Engineer: The target is Helicobacter PurS, a subunit of phosphoribosylformylglycinamidine synthase: MRYDIAIEVSTRDGVLNPESKAILQALQGHDFAVSKLTMNKRFYLTLEAKDKVEAQNLAKDMCEDFLANPIIQDYTIKVQEA

The starting design is a 66-residue minibinder: SKEELKAKMAKEWEEFRLNYTAQFDELIKELAEAGVDPKKLKRKKKNFRRYLAEIEATYSRVIEAL

Backbone model:
Amino acid sequence: MRYDIAIEVSTRDGVLNPESKAILQALQGHDFAVSKLTMNKRFYLTLEAKDKVEAQNLAKDMCEDFLANPIIQDYTIKVQEA
Amino acid sequence: SKEELKAKMAKEWEEFRLNYTAQFDELIKELAEAGVDPKKLKRKKKNFRRYLAEIEATYSRVIEAL
């Protein structure tokens, strides 16, 4: 069966996101009055799996091995039958 | 000054890179000792290097734009 999957990758709570900090400092260096900046990535994909549990496990493997950095980032997975 | 900000940002990136590399190396060592499949470890290493390269590219771009 086909499954539509939405993945959001975000910085783990309590962890400094160096990319967000670099961008924020550069904006402030250009005199923008910005006090906070956060960045997340969203991935939308469709895959074939036997059932929803298999689809969730495949998505988890993609996050753990490819889409997210386990030291700094968390991820959320939403699976829906296509 | 812009030069002071550039130097601060470059130092900050180096500190992040070293710190997260040390934490990642420790994680890989623990996973290897736990018997995790070497193919999975190789993928995790490749993903980590890609992540660092993406952040380094962002630092370079924003510093250049100052």
């Amino acid at each position: 069966m086909r499954y539509d999957i939405a993945i959001e990758v975000s910085t783990r709570d309590g962890v400094l996101n160096p990319e967000s900090k670099a961008i924020l400092q550069a904006l402030q260096g250009h005199d923008f009055a910005v006090s906070k900046l956060t960045m997340n990535k969203r991935f939308y994909l469709t895959l074939e799996a036997k059932d929803k549990v298999e689809a969730q496990n495949l998505a988890k493997d993609m996050c753990e091995d490819f889409l997210a950095n386990p030291i700094i980032q968390d991820y959320t997975i939403k699976v829906q039958e296509a | 000054s812009k030069e002071e900000l550039k130097a601060k940002m470059a130092k900050e990136w180096e500190e992040f890179r070293l710190n997260y590399t040390a934490q990642f190396d420790e994680l890989i060592k623990e996973l290897a000792e736990a018997g995790v499949d070497p193919k999975k470890l190789k993928r995790k290493k490749k993903n980590f290097r890609r992540y660092l390269a993406e952040i380094e590219a962002t630092y370079s771009r924003v510093i250049e734009a100052l």

Where do they meet?

Analyst: All structures here, and all gains, losses and neutral outcomes, are computational estimates rather than measurements. Two binder helices cover the target's helical stretch from Pro18 to His30, its strand residue Lys41, an acidic patch of Asp61, Glu64 and Asp65, and a loop containing Asn69, Pro70, Ile71 and Ile72.

Engineer: How does the binder fare with p.Ile55Glu + p.Ala65Val, both in helix 2?

Analyst: It is inferior to the start by the score. Originally Ile55 rests against target Pro18, and the Ala65 backbone hydrogen-bonds to target His30. The mutant has no reliable pose, so a penalty for placing charge beside proline is only a guess.

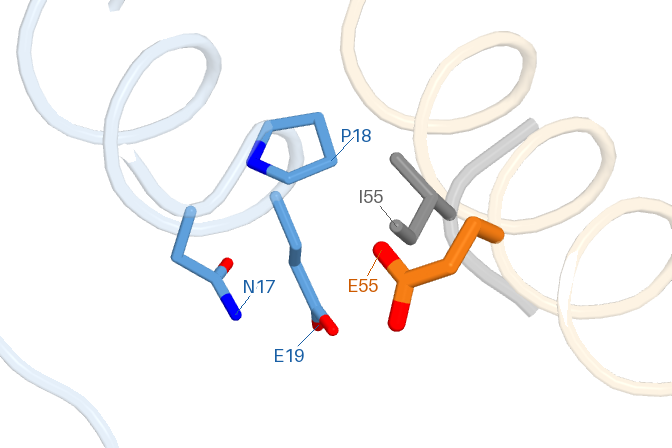
Mutation p.Ile55Glu near target Asn17, Pro18 and Glu19, with the old side chain gray, the new one orange and the target blue. Each close-up shows one of several predicted models, with close polar atoms joined by dashes; the text counts only contacts that most of the models share.

Engineer: And p.Asn47Lys + p.Glu54Asp, on the same helix?

Analyst: Also inferior by the score, with an uncertain placement. Asn47 normally hydrogen-bonds to the target's Ala68 backbone, while Glu54 pairs with target Lys41. Changing their lengths may disturb that fit.

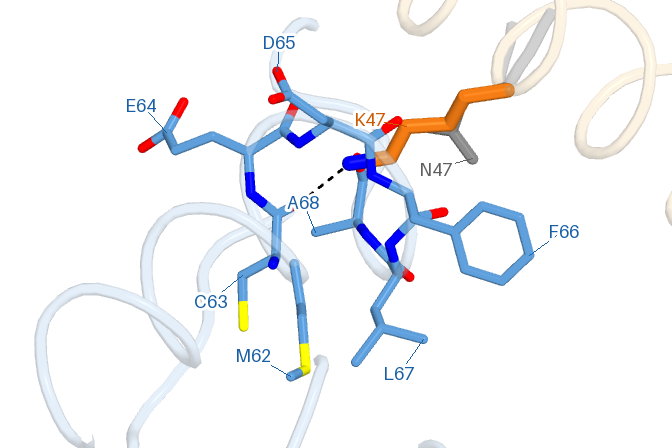
Mutation p.Asn47Lys beside target Asp65, Phe66 and Ala68.

Engineer: What about p.Glu12Asp + p.Glu54Asp, one on each helix?

Analyst: The score is essentially unchanged, so the start remains the current lead. Asp12 keeps the salt bridge to target Lys21 but loses the hydrogen bond to target Gln25. Asp54 finds no steady partner, and binder Asn47 loses its backbone bond. These links appear dispensable here.

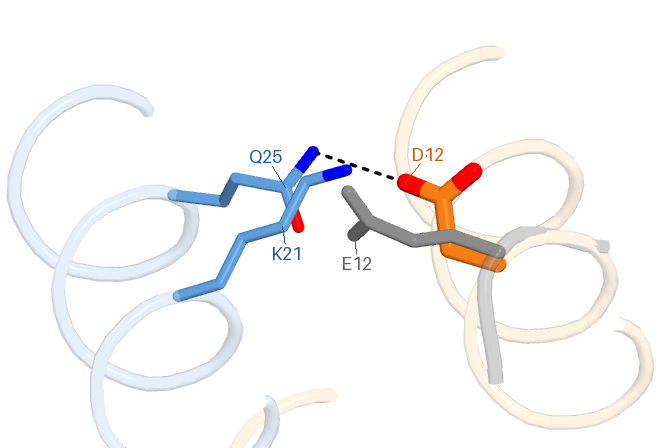
Mutation p.Glu12Asp with target Lys21 and Gln25.

Engineer: How about p.Glu12Pro + p.Tyr20Phe, in helix 1?

Analyst: By the score it is far inferior, and no dependable pose emerges. Proline may disrupt the helix where Glu12 meets target Lys21 and Gln25. However, Tyr20, which lies against target Ile71 and Ile72, also loses its hydroxyl, so the cause is unresolved.

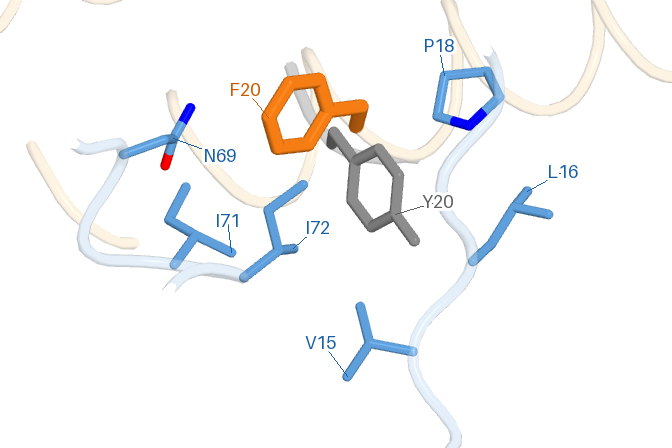
Mutation p.Tyr20Phe near target Asn69, Ile71 and Ile72.

Engineer: What does p.Glu12Leu + p.Lys40Glu do?

Analyst: This mutant is inferior by the score and cannot be placed with confidence. Leucine cannot form Glu12's salt bridge. On helix 2, Lys40 pairs with target Asp61 and Asp65, which would probably repel a glutamate.

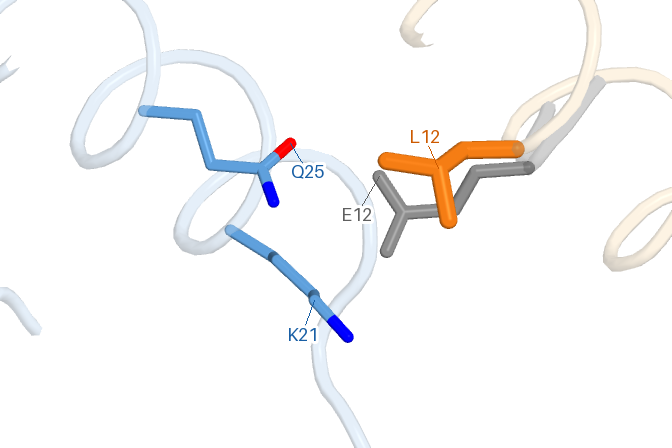
Mutation p.Glu12Leu with target Lys21 and Gln25.

Engineer: And p.Asn47Arg + p.Tyr59Phe, in helix 2?

Analyst: It is inferior by the score, again without a trustworthy pose. Arginine may crowd Asn47's place against target Asp65 and Phe66, while phenylalanine lacks the hydroxyl that Tyr59 offers the target's Pro18 backbone.

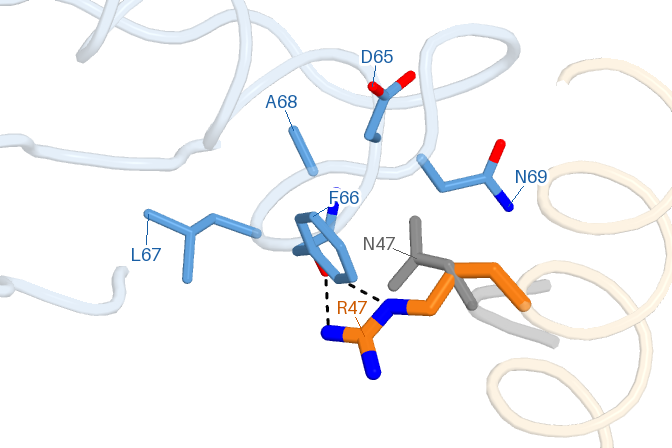
Mutation p.Asn47Arg beside target Asp65, Phe66 and Ala68.

Engineer: What happens with p.Tyr51Asn + p.Tyr59Val?

Analyst: It scores about level with the start and is not kept. Tyr51 lies against target Asn69 and Ile72, whereas Asn51 touches only the former, adding a hydrogen bond. Val59 loses the backbone bond and only grazes target Pro18 and Ala22. Binder Tyr20 also gains a bond to target Asn69, so new polar contacts may offset lost packing.

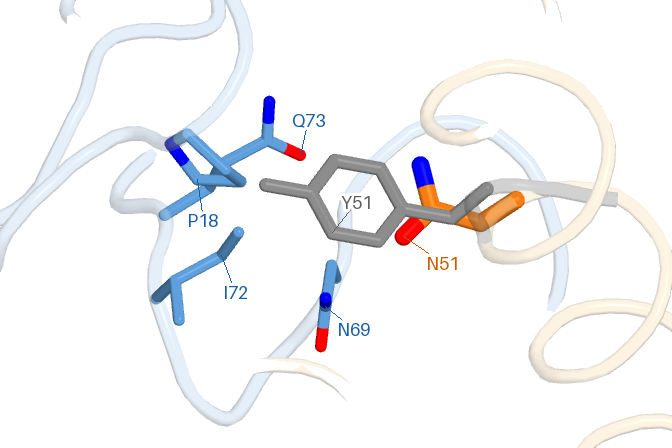
Mutation p.Tyr51Asn near target Asn69 and Ile72.

Engineer: How does p.Lys40Arg + p.Ala65Ser compare?

Analyst: It is superior by the score and becomes the current lead. Arg40 retains the salt bridges to target Asp61 and Asp65 and adds packing against the latter. Ser65 keeps the backbone bond to target His30 and adds one through its hydroxyl. Elsewhere, binder Arg43 gains contact with target Phe66, and binder Leu66 with target Gly29 and His30. Both mutations build on existing contacts, and either could explain the gain.

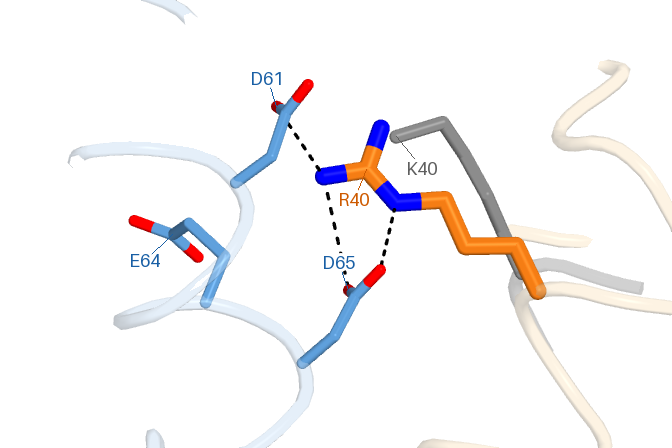
Mutation p.Lys40Arg with target Asp61, Glu64 and Asp65.

Engineer: From that lead, what about p.Tyr20Gln + p.Val62Ala?

Analyst: By the score this is superior, and both mutations carry forward. Gln20 stays against target Ile71, gives up Ile72 and hydrogen-bonds to Asn69, suggesting that an amide suits this partly polar loop. On helix 2, the smaller Ala62 keeps target Ala22 but loses Ala26. Binder Tyr59 also loses its backbone bond in this model, yet the pair comes out ahead.

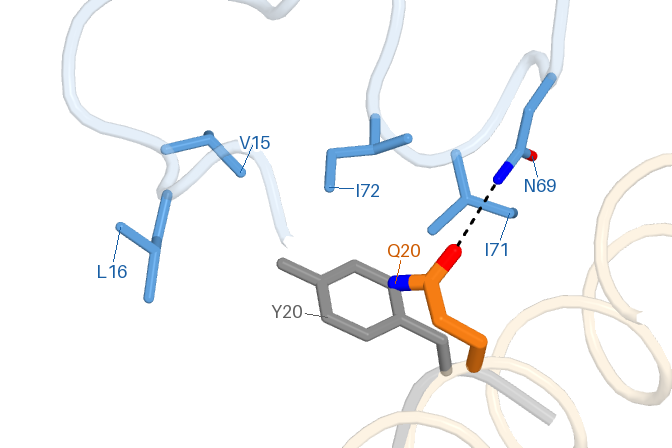
Mutation p.Tyr20Gln near target Asn69, Ile71 and Ile72.

Engineer: And p.Glu12Gln + p.Phe24Trp, in helix 1?

Analyst: The mutant is superior by the score and takes over as the current lead. Phe24 only brushes target Ile71 in the preceding lead, while the larger Trp24 covers both Pro70 and Ile71. Gln12 gives up the salt bridge but still touches target Lys21 and bonds to Gln25. Added nonpolar coverage is a plausible cause, though it is not isolated.

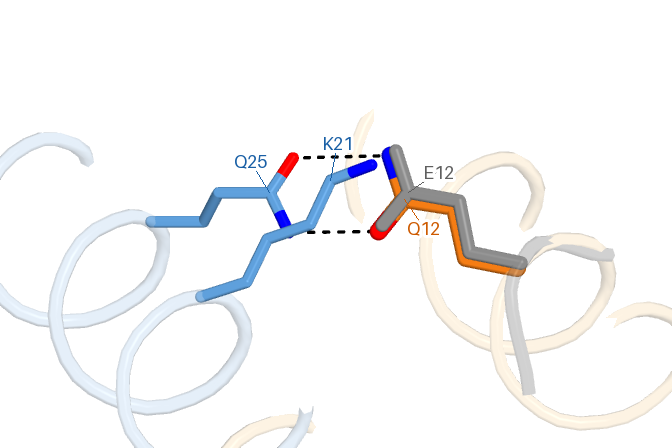
Mutation p.Glu12Gln with target Lys21 and Gln25.

Engineer: What comes of p.Leu27Tyr + p.Ile55Val?

Analyst: It is superior by the score, so it becomes the current lead. On helix 1, Tyr27 meets target Pro70 and Ile71 just as leucine does. Val55 likewise keeps isoleucine's contacts with target Pro18 and Glu19, and binder Asn47 loses a bond to the target's Phe66 backbone. The contacts do not explain the gain.

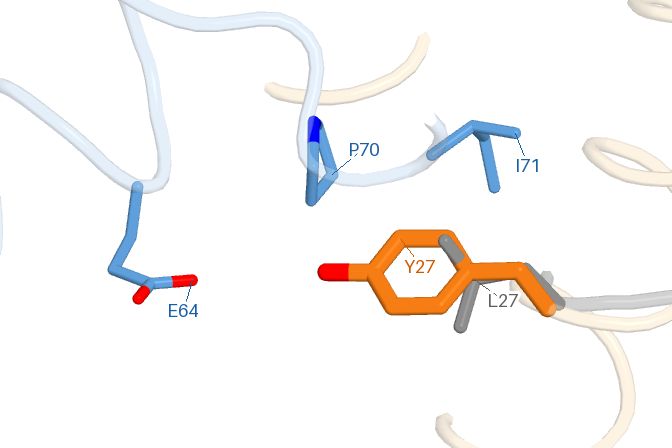
Mutation p.Leu27Tyr near target Glu64, Pro70 and Ile71.

Engineer: How about p.Gln12His + p.Asn47Val?

Analyst: That is inferior to the current lead by the score. His12 preserves glutamine's contacts. Val47 keeps target Phe66 but loses Asp65 and the Ala68 backbone bond, and binder Arg40 loses its bridge to target Asp61. A poorer fit along the acidic patch may be responsible.

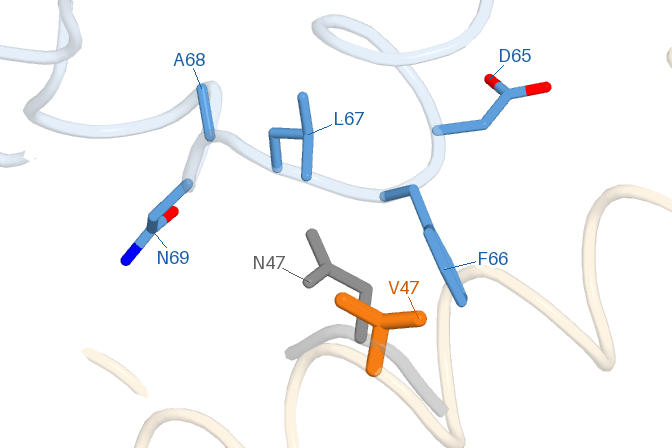
Mutation p.Asn47Val beside target Asp65, Phe66 and Ala68.

Engineer: And p.Tyr27Phe + p.Tyr59Arg?

Analyst: Far inferior by the score. Phe27 still covers target Pro70 and Ile71. In the current lead, Tyr59 rests on target Pro18 and Ala22 and again bonds to the Pro18 backbone, whereas Arg59 retains only Ala22. Since valine is tolerated there in another pairing, a long charged chain on this nonpolar surface may matter more than the missing ring. The hydroxyl lost at binder position 27 could also contribute.

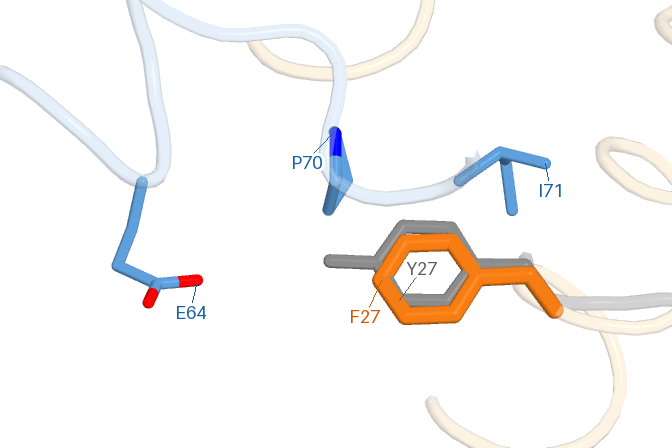
Mutation p.Tyr27Phe near target Glu64, Pro70 and Ile71.

Engineer: What does p.Met9Asn + p.Phe16Met give, in helix 1?

Analyst: A mutant that is far inferior by the score. Met9 lies against target Ala22 and Gln25, but the shorter, polar Asn9 hardly reaches Gln25. Met16 keeps target Pro18 while trading Ile72 for Leu16, and binder Gln20 loses target Ile71. Reduced packing along this helix is the likely cost.

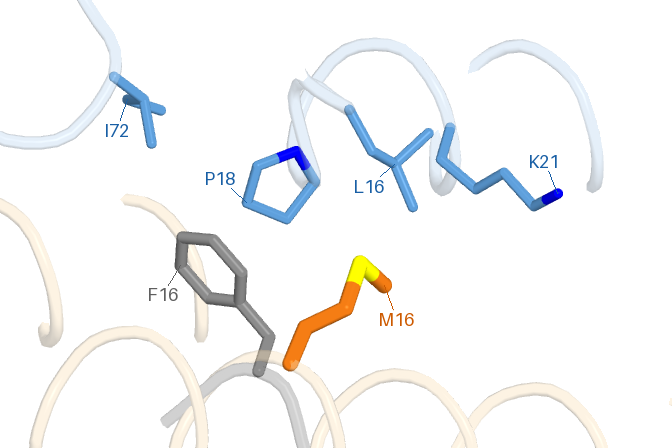
Mutation p.Phe16Met with target Leu16, Pro18 and Ile72.

Engineer: Where does p.Gln12Ser + p.Glu54Leu land?

Analyst: It is inferior by the score. Ser12 hydrogen-bonds to target Lys21 instead of packing against it, and loses target Gln25. Leu54 cannot pair with target Lys41 and scarcely meets the surface. The aspartate pair loses similar links at little cost, so these losses alone may not explain the drop.

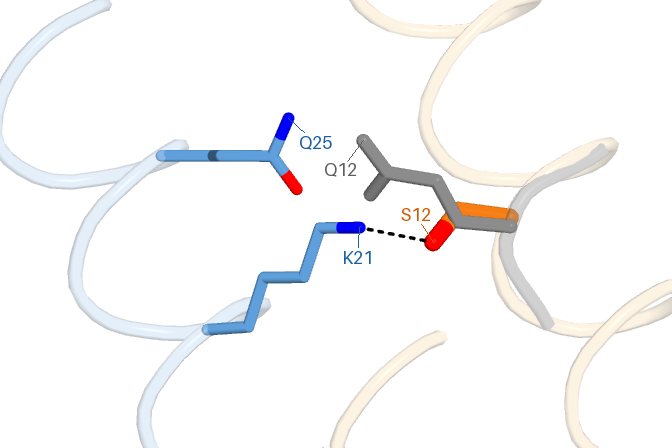
Mutation p.Gln12Ser with target Lys21 and Gln25.

Engineer: What about p.Phe16Trp + p.Arg43Asp?

Analyst: By the score, it is inferior. Trp16 keeps target Pro18 but loses Ile72, and binder Gln12, Gln20 and Tyr59 all shed contacts, perhaps because of its bulk. On helix 2, Asp43 forfeits the salt bridge to target Asp65 and most contact with Phe66, bringing negative charge toward an acidic patch.

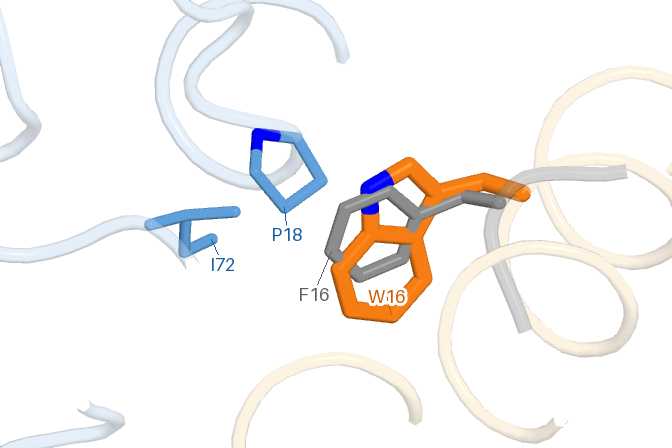
Mutation p.Phe16Trp near target Pro18 and Ile72.

Engineer: And p.Tyr51Lys + p.Ser65Arg?

Analyst: This pair is inferior by the score. Lys51 keeps target Asn69 and adds contacts with Leu67 and Ala68, but sits near the similarly charged target Lys41. Arg65 retains only the backbone bond to target His30, and binder Lys44 loses its bond to the target's Glu64 backbone. Repulsion and lost bonds may outweigh the new contacts.

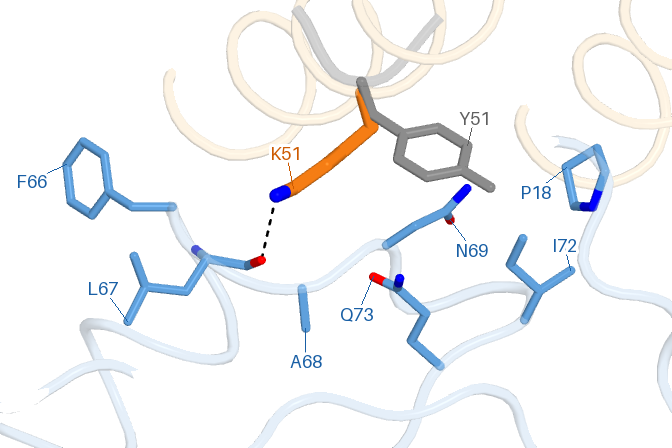
Mutation p.Tyr51Lys beside target Leu67, Ala68 and Asn69.

Engineer: How does p.Tyr27Arg + p.Glu54Lys fare?

Analyst: It is inferior by the score, and the current lead stands. Arg27 keeps target Pro70 and Ile71 and gains a salt bridge to Glu64, though binder Lys44 loses its backbone bond there. Lys54 puts positive charge beside target Lys41, plausibly turning attraction into repulsion.

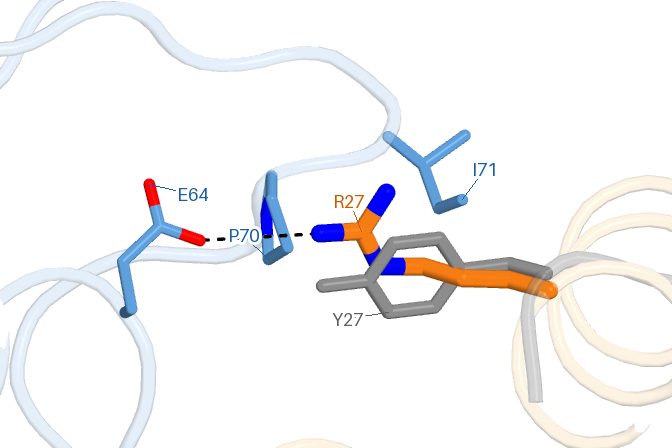
Mutation p.Tyr27Arg near target Glu64, Pro70 and Ile71.

Engineer: Which design is best overall?

Analyst: The one carrying p.Glu12Gln + p.Tyr20Gln + p.Phe24Trp + p.Leu27Tyr + p.Lys40Arg + p.Ile55Val + p.Val62Ala + p.Ala65Ser. It is far superior to the start by the score, with a confidently predicted interface: SKEELKAKMAKQWEEFRLNQTAQWDEYIKELAEAGVDPKRLKRKKKNFRRYLAEVEATYSRAIESL

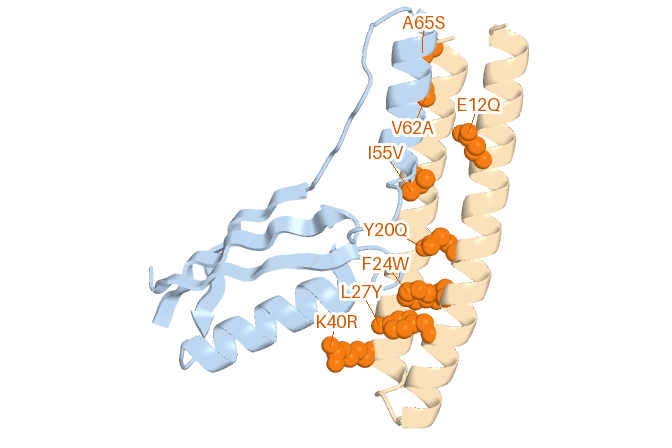
The final complex, with the target pale blue, the binder pale orange and side chains that differ from the start as orange spheres.

Engineer: What does this target want from a binder?

Analyst: The mutations come in pairs, so individual preferences are inferred. On helix 1, the predictions favor large aromatics at 24 and 27 over target Pro70 and Ile71, and glutamines at 12 and 20 bonding to target Gln25 and Asn69. Binder Met9 and Phe16 supply nonpolar packing.

On helix 2, they favor positive residues at 40, 43 and 44 facing the acidic patch, Asn47 against the target's Ala68 backbone, and Glu54 opposite target Lys41. Binder Val55, Thr58, Tyr59 and a small Ala62 fit the target helix from Pro18 to Ile23, while binder Ser65 offers a hydroxyl to target His30.

They disfavor mutants with acids at binder positions 40, 43 or 55, positive charge at 51, 54 or 59, proline at 12, a replacement for Asn47, or reduced packing at 9 and 16.